Client: The target is an ABM domain-containing protein from Pyricularia: MSTTKVKSQKCTFLVSCTLHHGKTDEYLAVMQRVIEYLSKEEPDFLHIEMMRAEDSPNKITYLEHWAKPVDAVLKTLSSHQQLGEYLKAIEPLLAEKRHVEFLQSFGGPWARTRDGNFSKM

My starting minibinder is: NMSKRMKRLVKVAKKLFKFVGDTEPDEDSDDFQGLMILLTWIVQVDNEKDRDRIIKLAAKFLLKQFPKSKKTEKEVIKEIKKLIKEYEKQ

This is the structural model for those sequences.
């Protein structure tokens, strides 16, 4: 008999983008639809924060956390045809390809949120 | 309107469907869009080990779509690496 239960792992994607000048608002509008779609469809999509470089309005960085390991997230994303449509909408806005790094958060005492600050939306 | 990068990546995906399944893909299909998502991740990841990890996933994805394919996972991985290398030279 096997009693081994694989515990859900987590992963973090750190993504950086350089947009064509003047395209930031359009990019954010598409990404808002992506975020809404994933928030509705994927309970393991835990968190995303999108940020702009302080001195470069067309440089965007975002961080997303998942309650799944990288391979499972990638399989999940590839199963959503609608994400392919968002990808088609995003690509013309990018001046160059996006860059992605896979990370593991430490969690626990090294992840702290003061209540209300990021969730007032 | 697809970007030049996206048009080139669509060509990679079509070549992979033909390599694995000997068929012209329907670009609007779930299978094609799923491969496009994986290929986009492959070209965006700079770390070679993480990239190879995604290439392996893409190979398994392709073989799942074509269960009668005579290609092995290793052969599909090699073809993906070859086509991505060609893509990146452009």
């Amino acid at each position: 008999m096997s009693t081994t239960k694989v515990k859900s792992q987590k992963c973090t994607f750190l993504v950086s983008c350089t947009l064509h000048h003047g395209k930031t608002d359009e990019y954010l509008a598409v990404m808002q639809r992506v975020i809404e779609y994933l928030s509705k469809e994927e309970p393991d999509f835990l968190h995303i924060e999108m940020m702009r470089a302080e001195d470069s309005p067309n440089k965007i960085t975002y961080l997303e956390h998942w309650a799944k390991p990288v391979d499972a997230v990638l399989k999940t994303l590839s199963s959503h045809q609608q994400l392919g449509e968002y990808l088609k909408a995003i690509e013309p806005l990018l001046a160059e390809k996006r860059h992605v790094e896979f990370l593991q958060s430490f969690g626990g005492p090294w992840a702290r949120t003061r209540d209300g600050n990021f969730s007032k939306m | 309107n697809m970007s030049k990068r996206m048009k080139r990546l669509v060509k990679v995906a079509k070549k992979l469907f033909k390599f694995v399944g000997d068929t012209e893909p329907d670009e609007d299909s779930d299978d094609f869009q799923g491969l496009m998502i994986l290929l986009t991740w492959i070209v965006q990841v700079d770390n070679e080990k993480d990239r190879d990890r995604i290439i392996k996933l893409a190979a398994k994805f392709l073989l799942k779509q074509f269960p009668k394919s005579k290609k092995t996972e290793k052969e599909v991985i090699k073809e993906i690496k070859k086509l991505i290398k060609e893509y990146e030279k452009q």

Where does it sit?

Consultant: It lies across a helical stretch of the target, from V70 to P92, and the loop and strand that follow, from L94 to F102, with F13 nearby. The binder's second helix runs through the middle of this site, flanked by its first and third. Every structure and outcome here comes from computational prediction, not from an assay.

Client: With that design as the baseline, what's the verdict on R5N, M6Q and D46S together?

Consultant: Unfavorable: weaker predicted binding. Binder R5 forms a salt bridge with target E91 and hydrogen bonds to the backbone of E91 and L94, whereas asparagine keeps only a bond to E91. Q6 trades methionine's contacts with target L87 and E91 for K88, and S46 shifts from target H99 toward K97 and R98. Losing the arginine's network plausibly hurts, but the edits aren't separated.

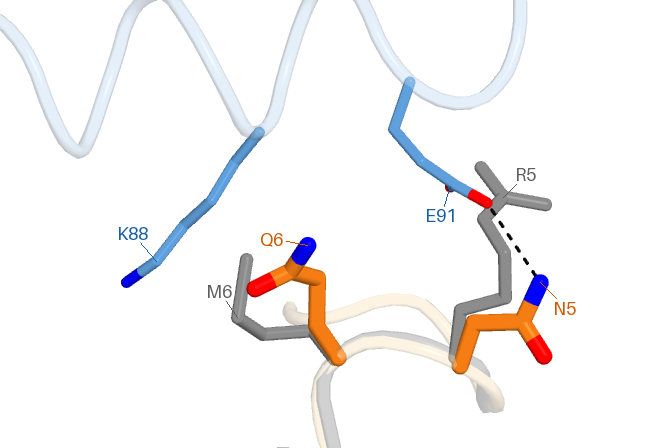
R5N and M6Q near target K88 and E91, with old side chains gray, new ones orange and target residues blue. In every panel, a dashed line is a polar contact in that particular model; some don't hold up in repeat predictions, and the text doesn't count them.

Client: Does L57R outperform the baseline?

Consultant: No, it is predicted to underperform. The leucine, on the binder's third helix, rests against target D71 and L74. Arginine only grazes those residues and K75, so a snug nonpolar side chain seems more useful than a long charged one.

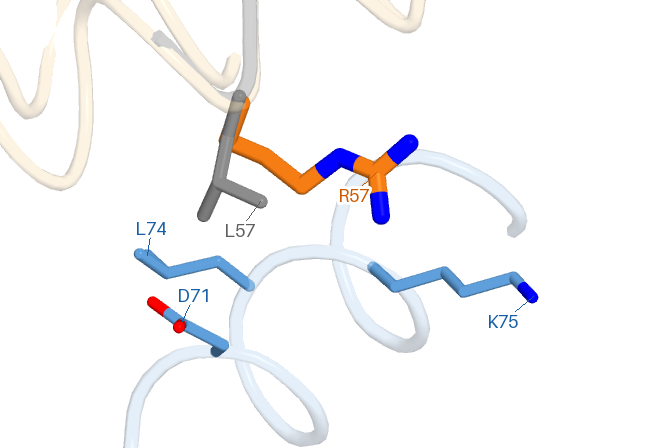
L57R beside target D71, L74 and K75.

Client: Does combining D28R, D50R and L57E favor binding or disfavor it?

Consultant: It strongly disfavors it in the prediction. In the baseline, binder D28 bonds through its backbone to target Q81, D50 meets F102, and L57 covers D71 and L74. The variant can't be placed reliably, so its contacts offer no explanation. Reversing two charges and adding an acid near target D71 could each contribute.

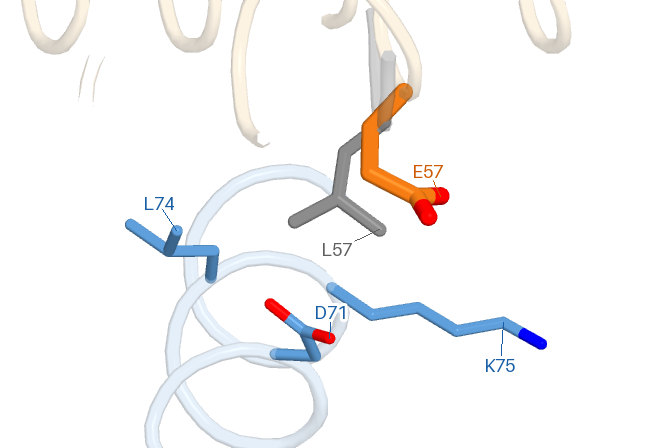
L57E with target D71, L74 and K75.

Client: Would D46F, L57H and E88Q together keep, gain or lose binding?

Consultant: They are predicted to lose binding. Binder F46 lies against target H99 without the aspartate's hydrogen bond, H57 shifts from target D71 toward K75, and binder residue 88 merely brushes K97 either way. Binder L38 and W41 also lose target L74. Poorer coverage of that leucine may matter, though no edit can be singled out.

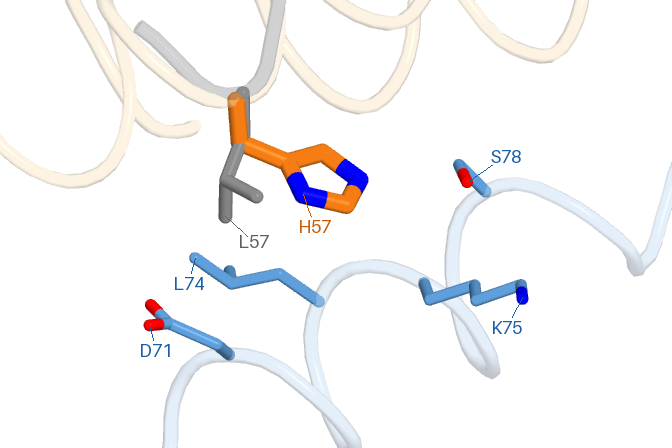
L57H among target D71, L74, K75 and S78.

Client: Does M36Y improve binding?

Consultant: No, it's roughly neutral in the model. The methionine, on the second helix, has no lasting contact with the target. Tyrosine just reaches target L87 while binder M6 and T40 lose it, so the ring appears to add little overall.

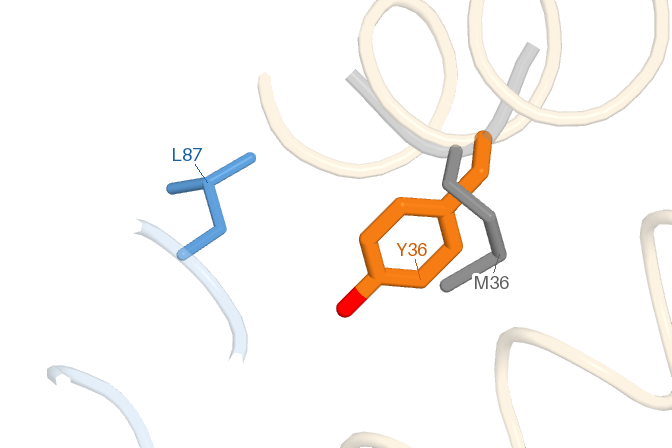
M36Y near target L87.

Client: With L38A, Q44E and D50L, would the binder lose grip?

Consultant: Yes, its predicted grip loosens. On the second helix, L38 fits against target L74 and S78, but alanine only skims S78. Binder E44 gains a salt bridge with target R98, and L50 adds V70 to its F102 contact. These gains may fail to offset the lost nonpolar bulk, although L38A isn't tested alone.

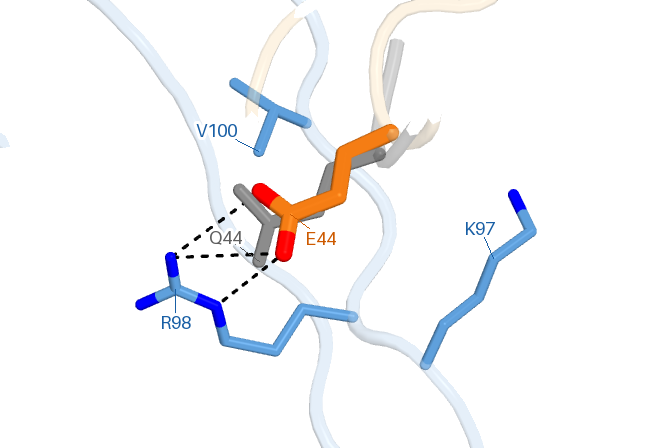
Q44E beside target K97, R98 and V100.

Client: What's the verdict on F17H?

Consultant: Indifferent: no real change is predicted. Neither side chain at this first-helix position engages the target consistently.

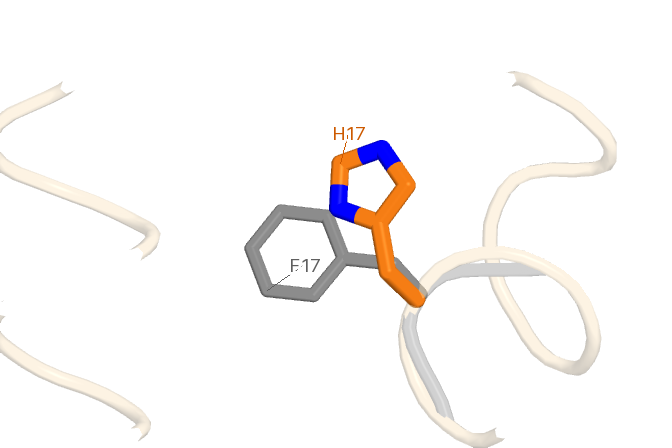
F17H, with no target residue close enough to draw.

Client: Does R5F outperform the baseline?

Consultant: No, it underperforms in the prediction. Phenylalanine hardly reaches target E91, and the salt bridge, the hydrogen bonds and the contacts with target E96 and K97 all go. This isolates binder position 5 and, consistent with the earlier asparagine variant, suggests that it needs a long, positive hydrogen-bond donor.

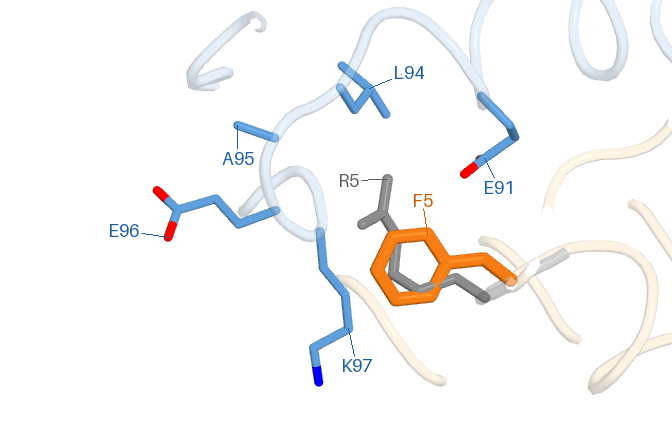
R5F facing target E91 and the L94 to K97 loop.

Client: Does D28N favor binding or disfavor it?

Consultant: Neither, the model suggests. This binder loop residue bonds to target Q81 through its backbone, which asparagine does equally well.

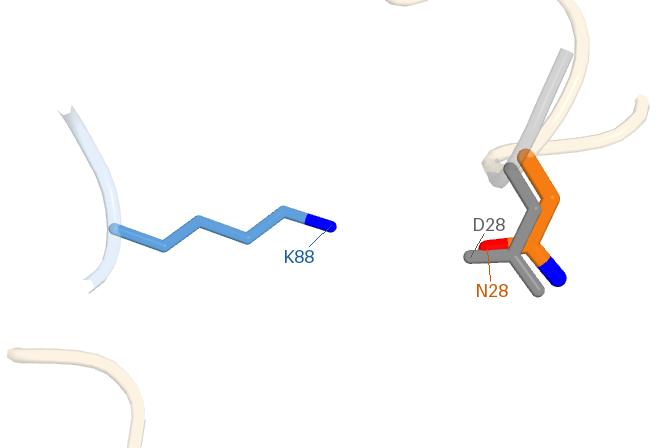
D28N near target K88.

Client: Would P25V, W41F and Q44D together keep, gain or lose binding?

Consultant: They are predicted to gain a great deal, and all three enter the baseline. On the second helix, F41 keeps tryptophan's contacts with target F13, L74, L77 and V100, giving up F102. Binder D44 keeps the backbone bond to target V100 and adds a salt bridge with R98, despite sitting near the like-charged E91. Loop position 25 stays clear of the target, while binder D28 gains a salt bridge with target K88 and nears E85. The smaller ring may seat better in the hydrophobic patch, but the credit belongs to the set.

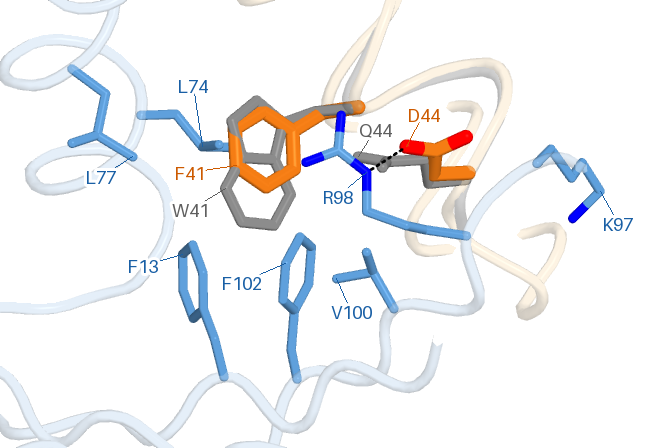
W41F and Q44D against target F13, L74, L77, R98, V100 and F102.

Client: Does R53L improve binding?

Consultant: No, the prediction is about level. This third-helix residue loses its salt bridge with target D71 but still meets V70. The charge pair seems dispensable, perhaps because water competes for it.

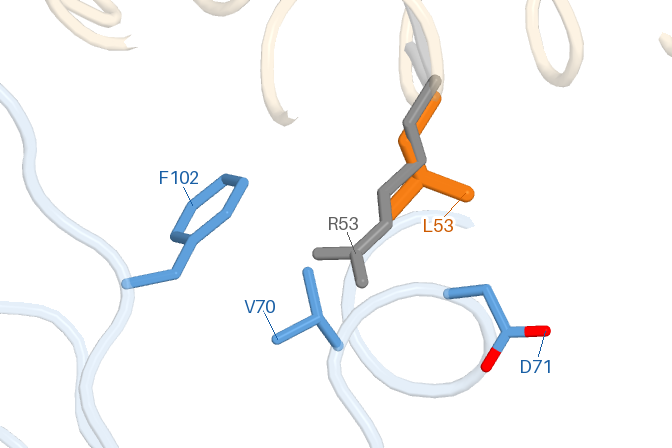
R53L near target V70, D71 and F102.

Client: With T40V, D44E and D46E, would the binder lose grip?

Consultant: Yes, its modelled grip loosens. Binder V40 still touches target L87, and E44 retains the salt bridge with R98. Binder E46 keeps target H99 but loses the salt bridge that D46 makes with K97 in this baseline. Longer acids may fit this strand edge less well, though the valine could also contribute.

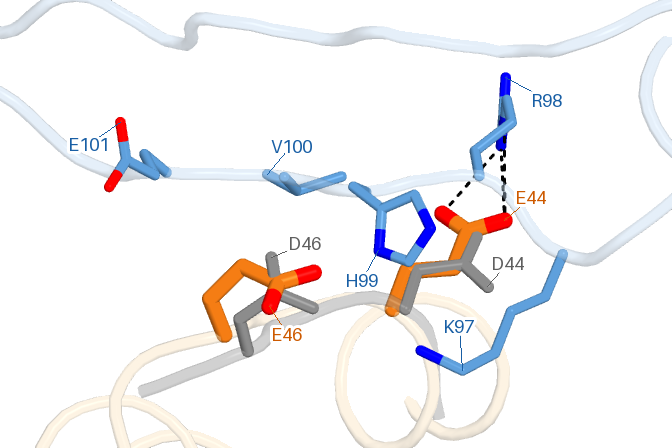
D44E and D46E along target K97 to E101.

Client: What's the verdict on D30A?

Consultant: Favorable: stronger predicted binding, so it joins the baseline. Both side chains, early in the second helix, touch target Q81. Binder I37 now also reaches target L87, while R5 loses some contact with L94. Alanine may steady the helix or spare a charge from partial burial, but the contacts don't settle which.

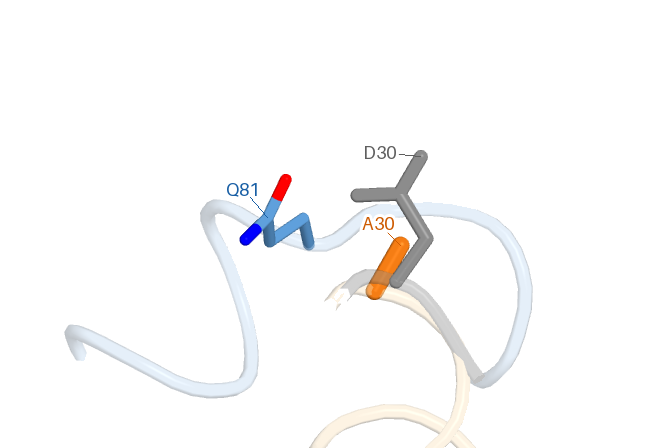
D30A beside target Q81.

Client: Does K49E outperform the baseline?

Consultant: No, predicted performance is on par. This third-helix position makes no regular target contact with either charge, and the loss of binder S3's hydrogen bond to target E91 has no evident cost.

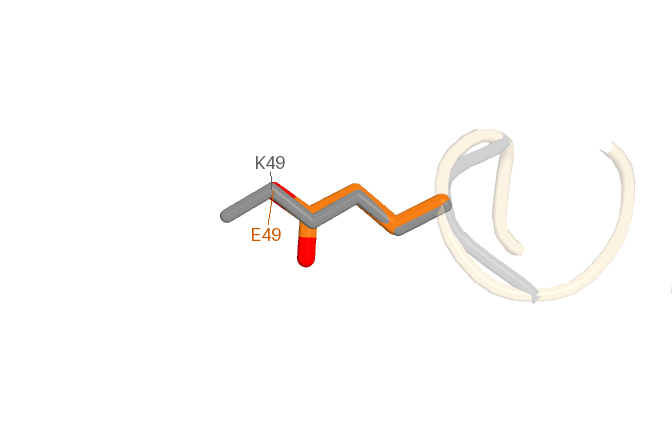
K49E, with no target residue within drawing range.

Client: Do T40S, D50N and T72S together favor binding or disfavor it?

Consultant: Neither, according to the prediction. Binder S40 still meets target L87, N50 still meets F102, and loop position 72 remains away from the interface. Binder D46 loses some contact with the target strand, yet these conservative edits appear tolerated together.

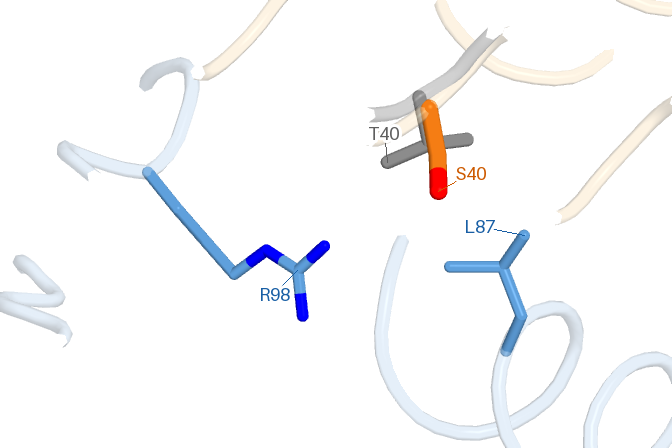
T40S near target L87 and R98.

Client: Would V45Y keep, gain or lose binding?

Consultant: It is expected to lose binding. The valine, in the loop after the second helix, nestles against target V100 and F102. Tyrosine keeps both and adds E101, but binder D50 loses F102. The larger ring may crowd a spot suited to a compact side chain.

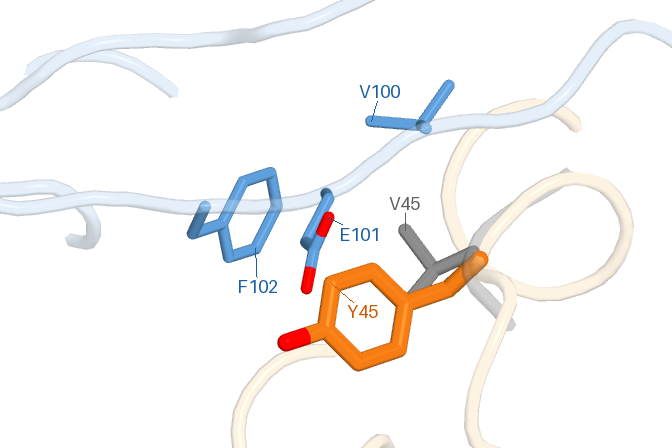
V45Y against target V100, E101 and F102.

Client: Does F61R improve binding?

Consultant: No, it's computed to be roughly neutral. On the third helix, phenylalanine only grazes target S78, whereas arginine hydrogen bonds to its side chain and backbone. Such bonds at the rim may simply replace bonds to water.

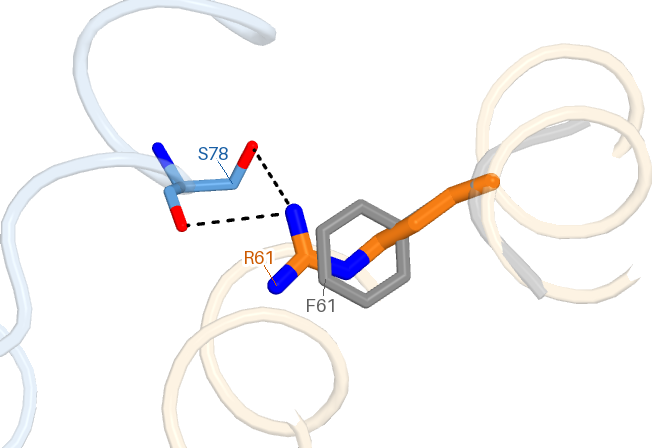
F61R beside target S78.

Client: With Q33L, would the binder lose grip?

Consultant: No, its predicted grip stays the same. This second-helix glutamine touches target G84 and hydrogen bonds to E85. Leucine gives up the bond but lies against G84, E85 and K88, apparently an even exchange.

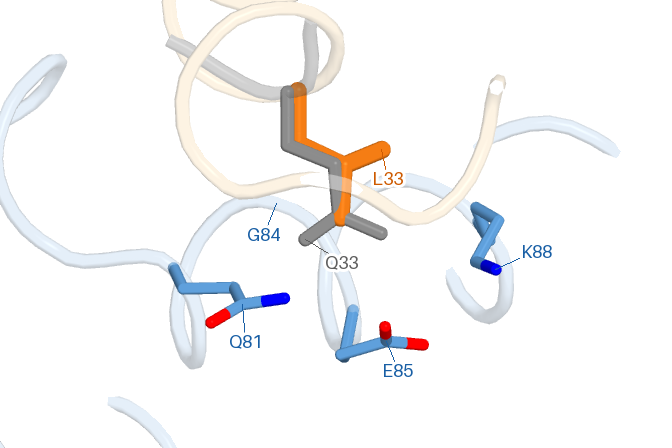
Q33L among target Q81, G84, E85 and K88.

Client: What's the verdict on D44S?

Consultant: Indifferent: predicted binding hardly changes. Serine loses the salt bridge with target R98 but keeps the contacts with R98 and V100, including the backbone bond to V100. The charge therefore seems unnecessary here, which cautions against crediting that salt bridge for the earlier large gain.

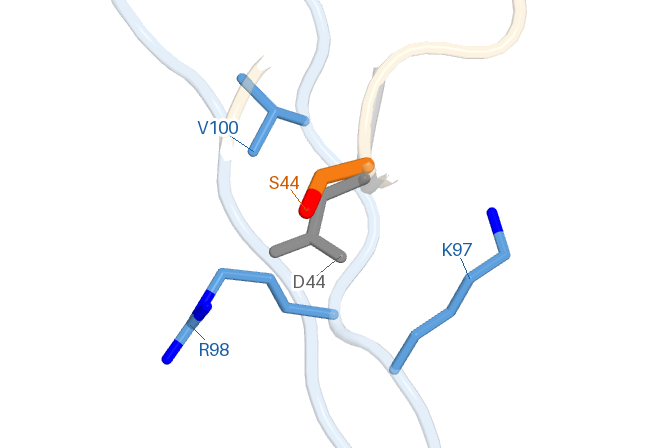
D44S beside target K97, R98 and V100.

Client: Which design comes out best overall?

Consultant: The one carrying P25V, D30A, W41F and Q44D. It is predicted to bind far better than the start, with a confidently modelled interface.

Its sequence is: NMSKRMKRLVKVAKKLFKFVGDTEVDEDSADFQGLMILLTFIVDVDNEKDRDRIIKLAAKFLLKQFPKSKKTEKEVIKEIKKLIKEYEKQ

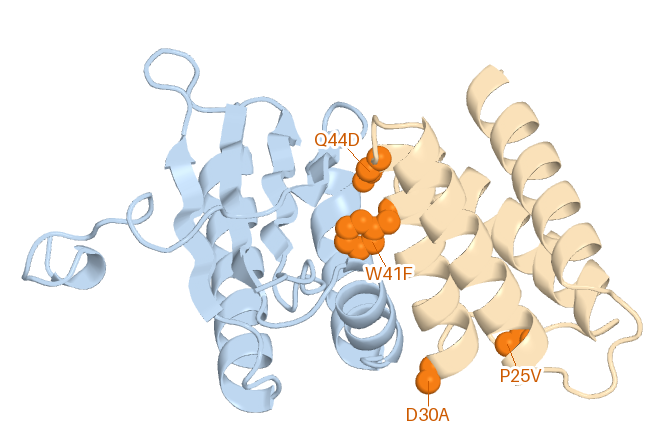
The final complex, with the target pale blue, the binder pale orange and side chains that differ from the start as orange spheres.

Client: So what does this target want from a binder?

Consultant: The predictions favor nonpolar coverage of target F13, L74, L77, L87, V100 and F102. Binder I37, L38, F41 and I54 supply much of it, with a compact valine at 45 and leucine at 57. Phenylalanine at 41 belongs to the most successful set of edits, though its own share is unknown.

Around that core, they favor arginine at binder position 5, facing target E91 and the neighboring loop, and alanine over aspartate at 30, beside target Q81. A short polar residue, aspartate or serine, suits 44, where the backbone pairs with target V100. Aspartate at 46, by target K97 and H99, is the safer choice, since every set that replaces it fares worse.

They argue against an aromatic ring at 5 or 45 and arginine at 57. Shrinking L38, lengthening the acids at 44 and 46, and reversing the charges at 28 and 50 are also suspect, though seen only in combinations. Binder positions 33, 53 and 61 tolerate quite different chemistry, and an extra hydrogen bond or salt bridge at the rim need not bring any predicted gain.